Designing a nanobody against acylphosphatase

The target is an acylphosphatase from the Patescibacteria group, possibly a single domain of the protein.

Target sequence: MVQQRLEATISGRVQMVMYRDFVQRYARKLGIAGWVQNNDDGTVTVVAVGDPETLKKFEFQLQKGSVGSRVDDVEASYSETKQAEKFYGFEIRF

Starting nanobody, numbered sequentially along the chain: EVQLVESGGGLVQPGGSLRLSCAASGYTVSTANNGWYRQAPGKGREFVAAILWDGDTDYADSVKGRFTISRDNSKNTVYLQMNSLRAEDTAVYYCAAWVELGVIRAYWGQGTQVTVSS

Folding the sequences together gives this model.
Amino acid sequence: MVQQRLEATISGRVQMVMYRDFVQRYARKLGIAGWVQNNDDGTVTVVAVGDPETLKKFEFQLQKGSVGSRVDDVEASYSETKQAEKFYGFEIRF
Amino acid sequence: EVQLVESGGGLVQPGGSLRLSCAASGYTVSTANNGWYRQAPGKGREFVAAILWDGDTDYADSVKGRFTISRDNSKNTVYLQMNSLRAEDTAVYYCAAWVELGVIRAYWGQGTQVTVSS
Repeated sequence: MVQQRLEATISGRVQMVMYRDFVQRYARKLGIAGWVQNNDDGTVTVVAVGDPETLKKFEFQLQKGSVGSRVDDVEASYSETKQAEKFYGFEIRF
Repeated sequence: EVQLVESGGGLVQPGGSLRLSCAASGYTVSTANNGWYRQAPGKGREFVAAILWDGDTDYADSVKGRFTISRDNSKNTVYLQMNSLRAEDTAVYYCAAWVELGVIRAYWGQGTQVTVSS
């Protein structure tokens, strides 16, 4: 299967609520590589590479969110993978 | 234009049942993830149930065994059957969908009130 790249921005009460830990756990469970990072404006960015069907299931988890979070919106886009972009698992970026 | 219109809310006694409907337009429900969230007074919006494009379902622990999500692709409609209702199920219930129209975004309905009171 051809891999795709998902980039998403998550809005709501999504910082300081274990959201990035939740995202990392599900990405690792699904075999997805990439990263998640808090943004200065209170949103969260996720970049993920994987099988398209698996990425769609992962995206659903981004909307569902951690128990302590309130996810108001997830803006997501899918694109081709970038050759220079290499990920060694799924990491939280600071 | 994506639109989600909820219906079926109301006042019901504890132990009773309601069926919520979400009529969708602007996309095909069988190609998207569709779900239900709820928001009680003074609380944040919480996940209730989802049915994914492939038919897989997911439920919050608090509603498992009592609520059933389903869809009717011929009517482009998503349902939430709510049984054994409790006072703590009182909330505004929102239909939600992930729809790809250039970019993938969440869309929300206006909400329908469910009140469980004796």

Every structure here is a prediction, and every verdict on binding is computed from those structures rather than measured.

1. What happens if the binder goes from I to L at position 104, in CDR3? The swap is predicted to be severely damaging. In the parent, I104 rests against the target's E59 and Y78 and forms a backbone hydrogen bond with its strand residue A76. The mutant has no reliable pose. Leucine is the same size as isoleucine but branches farther from the backbone, so shape may matter here.

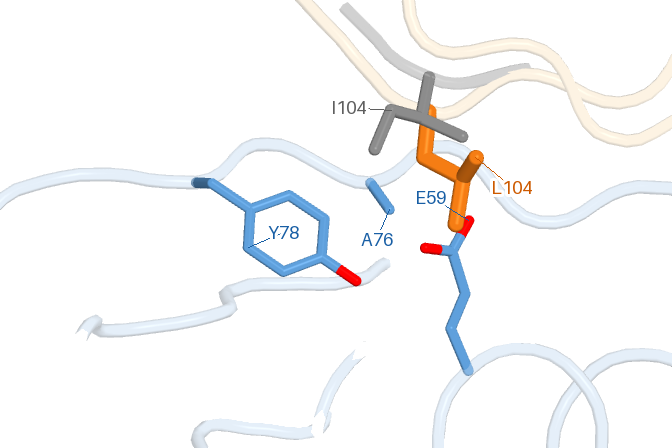
I to L at position 104 overlaid on the parent's pose near target E59, A76 and Y78, with the old side chain gray, the new one orange and target residues blue. Only one of the repeated predictions is pictured each time, with dashes for its possible hydrogen bonds; the text goes by what most predictions agree on, which may be fewer bonds.

2. How does a charge reversal in CDR3, E to K at position 100, fare? It is predicted to be advantageous, and this mutant becomes the parent. Neither side chain holds a lasting contact with the target, and the binder's D54 actually loses its salt bridge to target K57. The contacts do not explain the gain.

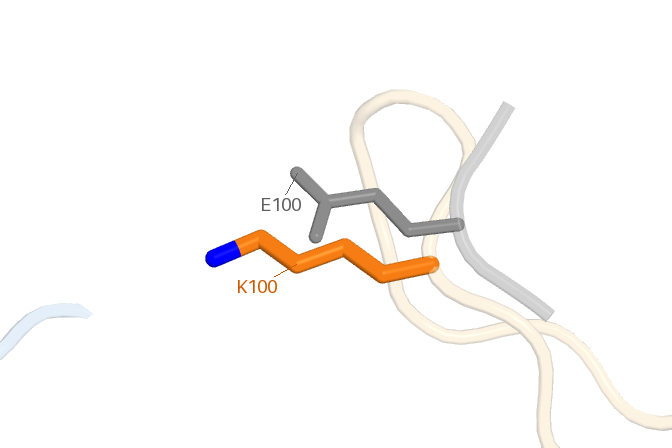
E to K at position 100 overlaid on the mutant's pose, with no target residue near enough to draw.

3. What about W to Q at position 98, also in CDR3? On this parent, the change is predicted to be very damaging. W98 lies against Q63 on the target's helix and V71 on its strand, and with glutamine no dependable pose emerges. This arrangement may rely on the broad ring to span the two, so tryptophan stays.

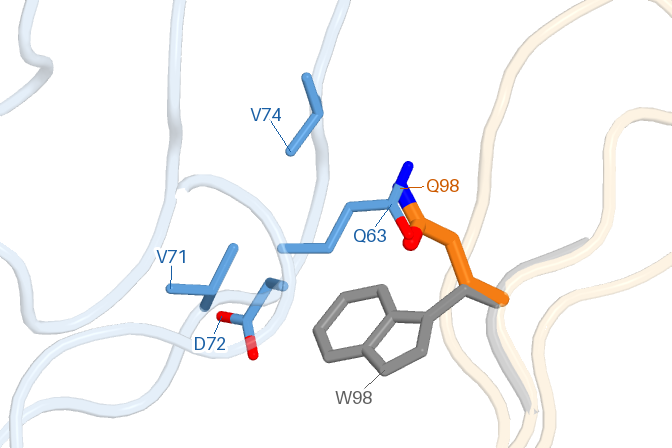
W to Q at position 98 overlaid on the parent's pose, beside target Q63, V71 and V74.

4. What does I to T at position 104 do? Threonine is predicted to be advantageous and is carried forward. In the current parent, I104 touches target Q63 and pairs its backbone with target V74. T104 keeps both contacts and also packs against V74. Elsewhere, binder D54 regains its salt bridge to target K57, while binder A106 leaves target D72. Threonine retains the early branch that suits an extended backbone, and its smaller, more polar side chain may fit this spot better.

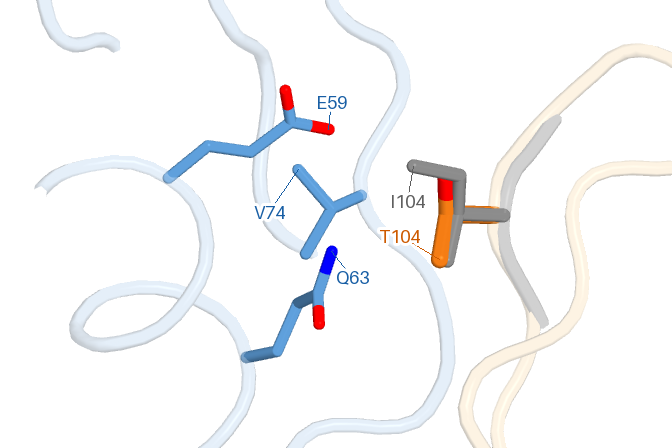
I to T at position 104, with target E59, Q63 and V74.

5. How does the binder respond to K to W at position 100? Heavy damage is predicted. K100 only grazes target A76, and tryptophan finds no steady partner. The pose shifts: binder N33 loses its packing on target F60, and binder W98 its hydrogen bond to the backbone of target Q63. In the framework, Y37 moves its backbone hydrogen bond from target K64 to Q63, and R45 reaches target R70 and V71. The bulky ring may disturb how the loop sits while adding no contact of its own.

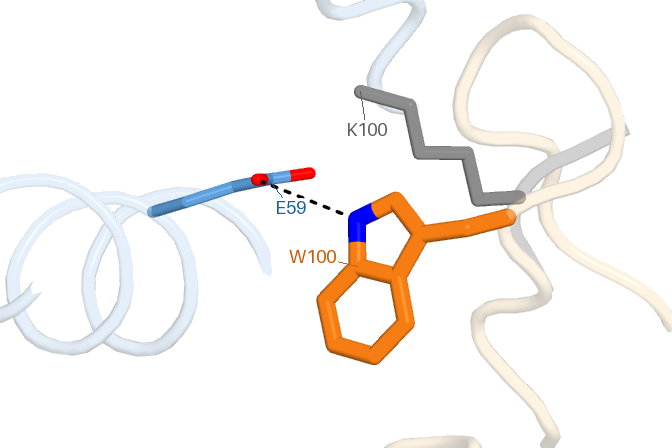
K to W at position 100 overlaid on the mutant's pose, near target E59.

6. With T104 in place, what comes of W to Q at position 98? Here the swap is predicted to be advantageous, giving a new parent. W98 touched target Q63 and hydrogen-bonded to its backbone. In a shifted pose, Q98 lies against target E59 and Q63 and hydrogen-bonds to the backbone of E59 and F60. Binder T31 and N33 gain hydrogen bonds with target K56, while N33 gives up target F60 and Q63, and binder Y37 lets go of target K64. The parent in mutant 3 differed only at position 104, so the effect of this swap depends on that residue.

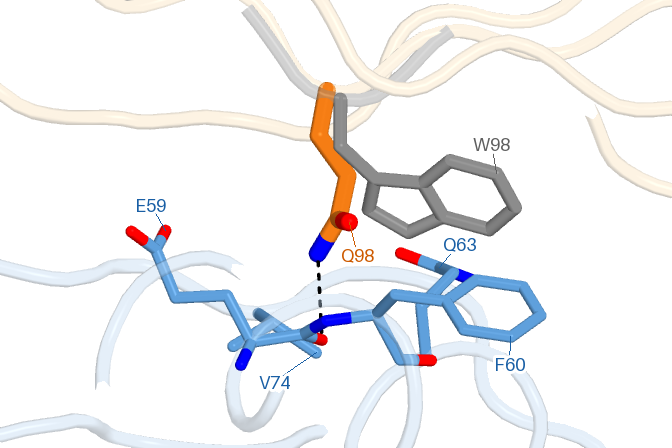
W to Q at position 98 overlaid on the mutant's pose, with target E59, F60, Q63 and V74.

7. What follows from W to S at position 53, in CDR2? This mutant is predicted to suffer major damage. W53 covers E53, K56 and K57 on the target's helix, and the serine version cannot be placed with confidence. Although those target residues are charged, their carbon chains offer a surface for a flat ring. Serine is probably too small to cover it.

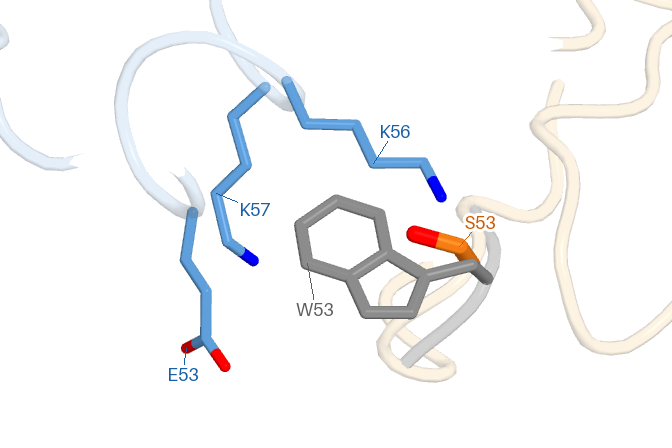
W to S at position 53 overlaid on the parent's pose, with target E53, K56 and K57.

8. What is the effect of R to N at position 105, in CDR3? It is predicted to be strongly damaging. R105 lies along D73 and E75 on the target's strand and forms a salt bridge with D73. Asparagine leaves the binder without a convincing pose. Being shorter and neutral, it likely lacks the reach and charge that suit this acidic patch, though one swap cannot separate the two.

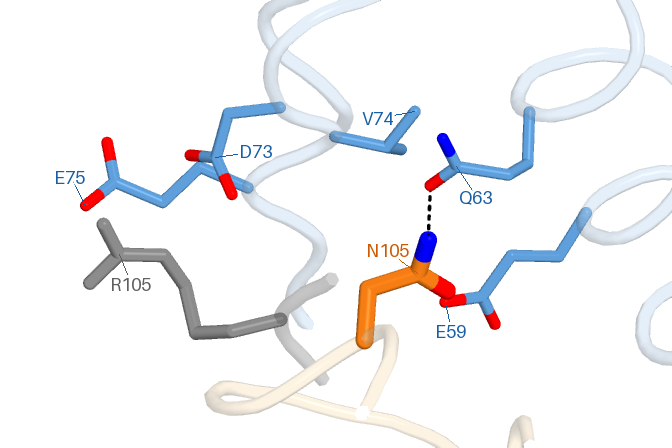
R to N at position 105, with target E59, Q63, D73, V74 and E75.

9. Where does T to H at position 104 lead? The prediction is that it is highly damaging. In this parent, T104 packs against and hydrogen-bonds to target E59, and pairs its backbone with target A76. Histidine keeps all of that and adds packing on target A76 and Y78. However, binder A106 no longer rests on target D73, and binder K100 comes near the similarly charged target K56. The ring may push the loop out of place, at a cost its extra contacts cannot repay.

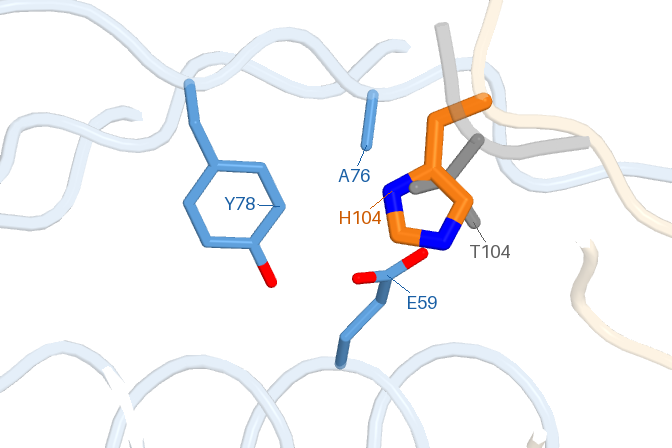
T to H at position 104, with target E59, A76 and Y78.

10. What does A to I at position 50, in CDR2, bring? The larger side chain is predicted to be very damaging. A50 sits against F60 on the target's helix, and no trustworthy pose is found with isoleucine. A hydrophobic residue suits phenylalanine in principle, but binder F47, L52 and D58 also gather around this ring. There may be little room for more than a methyl group.

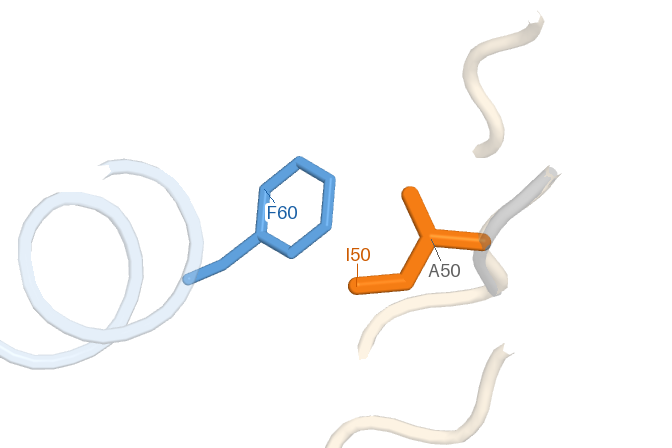
A to I at position 50 overlaid on the parent's pose, beside target F60.

11. How does T to W at position 104 turn out? Tryptophan is predicted to be severely damaging. T104 links target E59 on the helix with target A76 on the strand, whereas this mutant has no settled pose. Leucine, histidine and tryptophan have each fallen far below their parents, which suggests that this position favors a compact side chain branched next to the backbone.

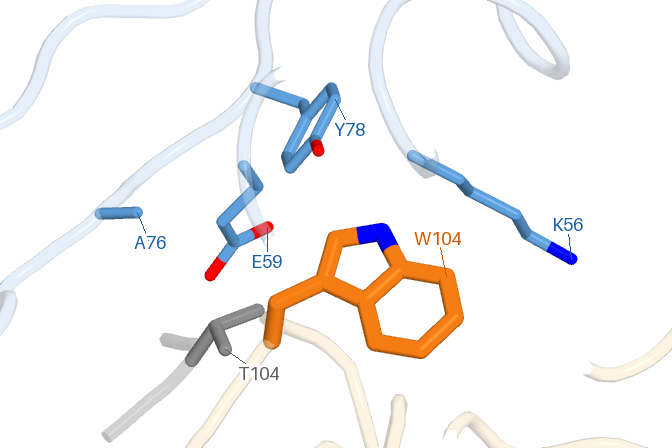
T to W at position 104, with target K56, E59, A76 and Y78.

12. What changes with A to S at position 106, in CDR3? Serine is predicted to be advantageous, and the parent now includes it. A106 already packs on target D73 and hydrogen-bonds to it through its own backbone. S106 preserves this and adds hydrogen bonds to target Q63 and the backbone of target V74, while binder T104 gains packing on target A76. The hydroxyl appears to tie helix and strand to the loop with very little added bulk.

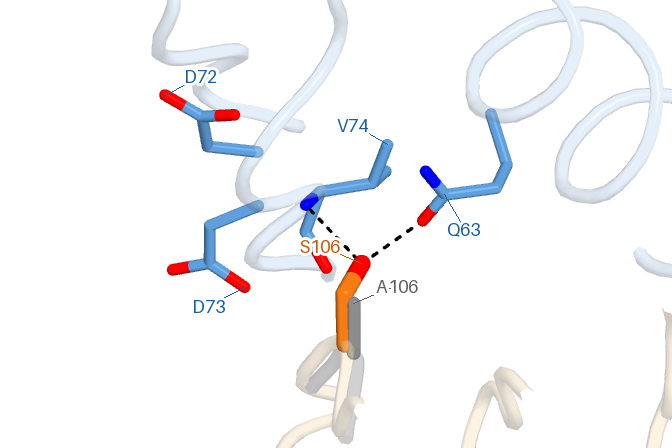
A to S at position 106, with target Q63, D72, D73 and V74.

13. What results from D to S at position 56, in CDR2? The swap is predicted to be tolerated, with no clear change, so the parent keeps aspartate. D56 forms a salt bridge with target K57, while serine makes no stable contact. Binder D54 also pairs with that lysine, which may be why this salt bridge can be spared.

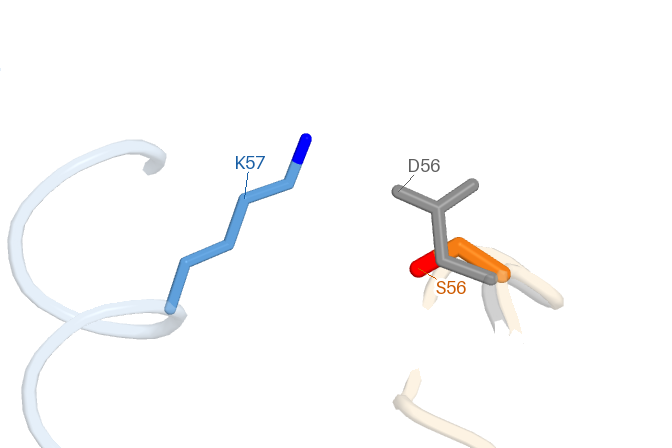
D to S at position 56, with target K57.

14. Now that S106 is present, how does Q to W at position 98 compare? Restoring tryptophan is predicted to be strongly damaging. The hydrogen bonds from Q98 to the backbone of target E59 and F60 give way to contacts with target Q63 alone. The pose shifts, and binder T31 and N33 release target K56, with N33 returning to target F60 and Q63. This largely undoes mutant 6, suggesting that the ring holds the binder in a less favorable position when T104 is present.

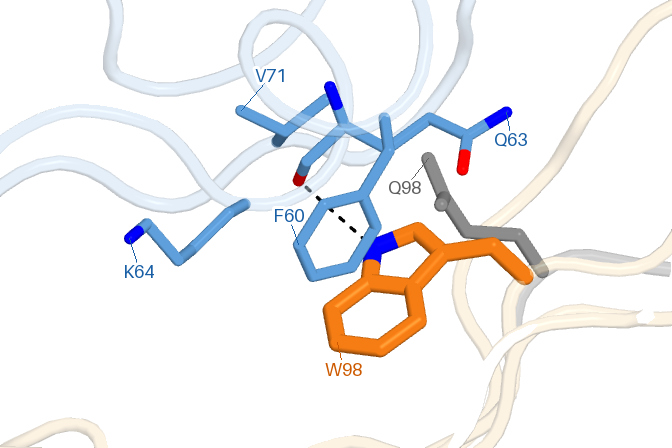
Q to W at position 98 overlaid on the mutant's pose, with target F60, Q63, K64 and V71.

15. And what of Q to L at position 98? Leucine is predicted to be tolerated, about level with the parent, which retains Q98. It cannot make glutamine's hydrogen bonds to the target backbone, but it still lies against target E59 and Q63 and also reaches V74. Moderate size may therefore matter more than polarity in this pose, with packing making up for the lost bonds.

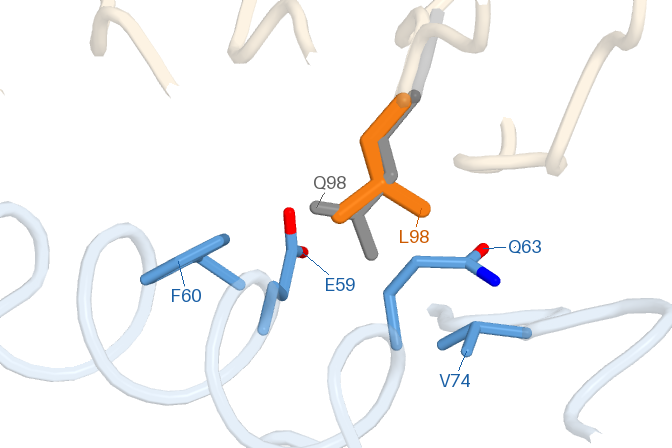
Q to L at position 98, with target E59, F60, Q63 and V74.

16. What happens with N to L at position 33, in CDR1? The swap is predicted to do serious damage. N33 hydrogen-bonds to the backbone of target K56, whereas leucine leans on target F60. Binder L52 picks up target K57, but binder T31 loses its hydrogen bond to target K56, and binder Q98 its packing on target E59. The amide seems to anchor CDR1 to the helix in a way that hydrophobic contact does not replace.

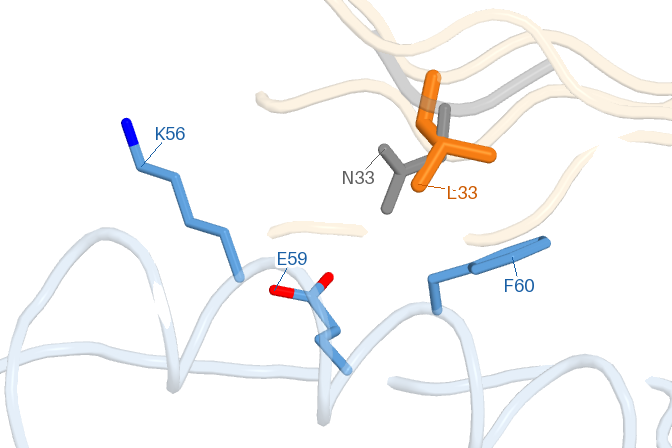
N to L at position 33, with target K56, E59 and F60.

The best design overall is mutant 12, which carries Q98, K100, T104 and S106. It is predicted to bind far better than the starting nanobody, and its interface is modelled with confidence.

Final sequence: EVQLVESGGGLVQPGGSLRLSCAASGYTVSTANNGWYRQAPGKGREFVAAILWDGDTDYADSVKGRFTISRDNSKNTVYLQMNSLRAEDTAVYYCAAQVKLGVTRSYWGQGTQVTVSS

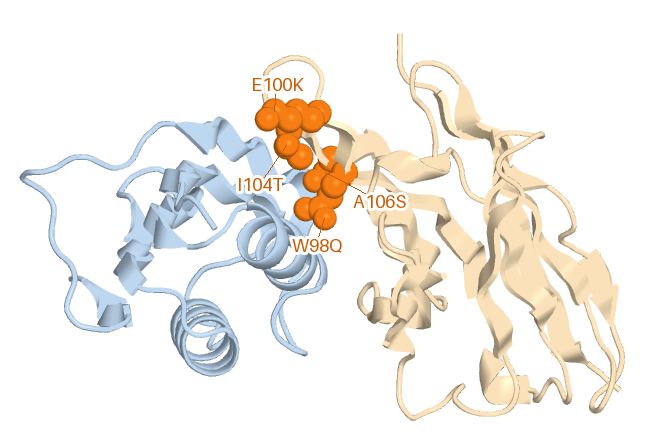
The whole final complex, with the target pale blue, the binder pale orange and the side chains that differ from the start as orange spheres.

The predictions favor a binder that holds both the target's helix, from E53 to K64, and its neighboring strand, from R70 to A76. On the helix, they favor a broad aromatic side chain at binder position 53, a small one at 50 against target F60, and a hydrogen-bonding asparagine at 33 for the backbone of target K56. Binder D54, D56 and D58 meet the target's K57 and K64, although D56 appears dispensable. Framework residues F47, R45 and W108 also touch the target, but their importance is untested.

In CDR3, the predictions favor compact threonine at 104, pairing with the target's strand, long and positive arginine at 105 beside target D73 and E75, and serine at 106 for its added hydrogen bonds. Position 98 suits a medium-sized glutamine or leucine once T104 is present. Lysine is the preferred residue of those tried at 100, for reasons the contacts leave open.

The predictions argue against extra bulk at binder positions 50, 100 and 104, against tryptophan at 98 alongside T104, against leucine at 33 or 104, and against shrinking W53 or R105. They also favor judging each swap in its own parent, since one neighboring change can reverse its effect.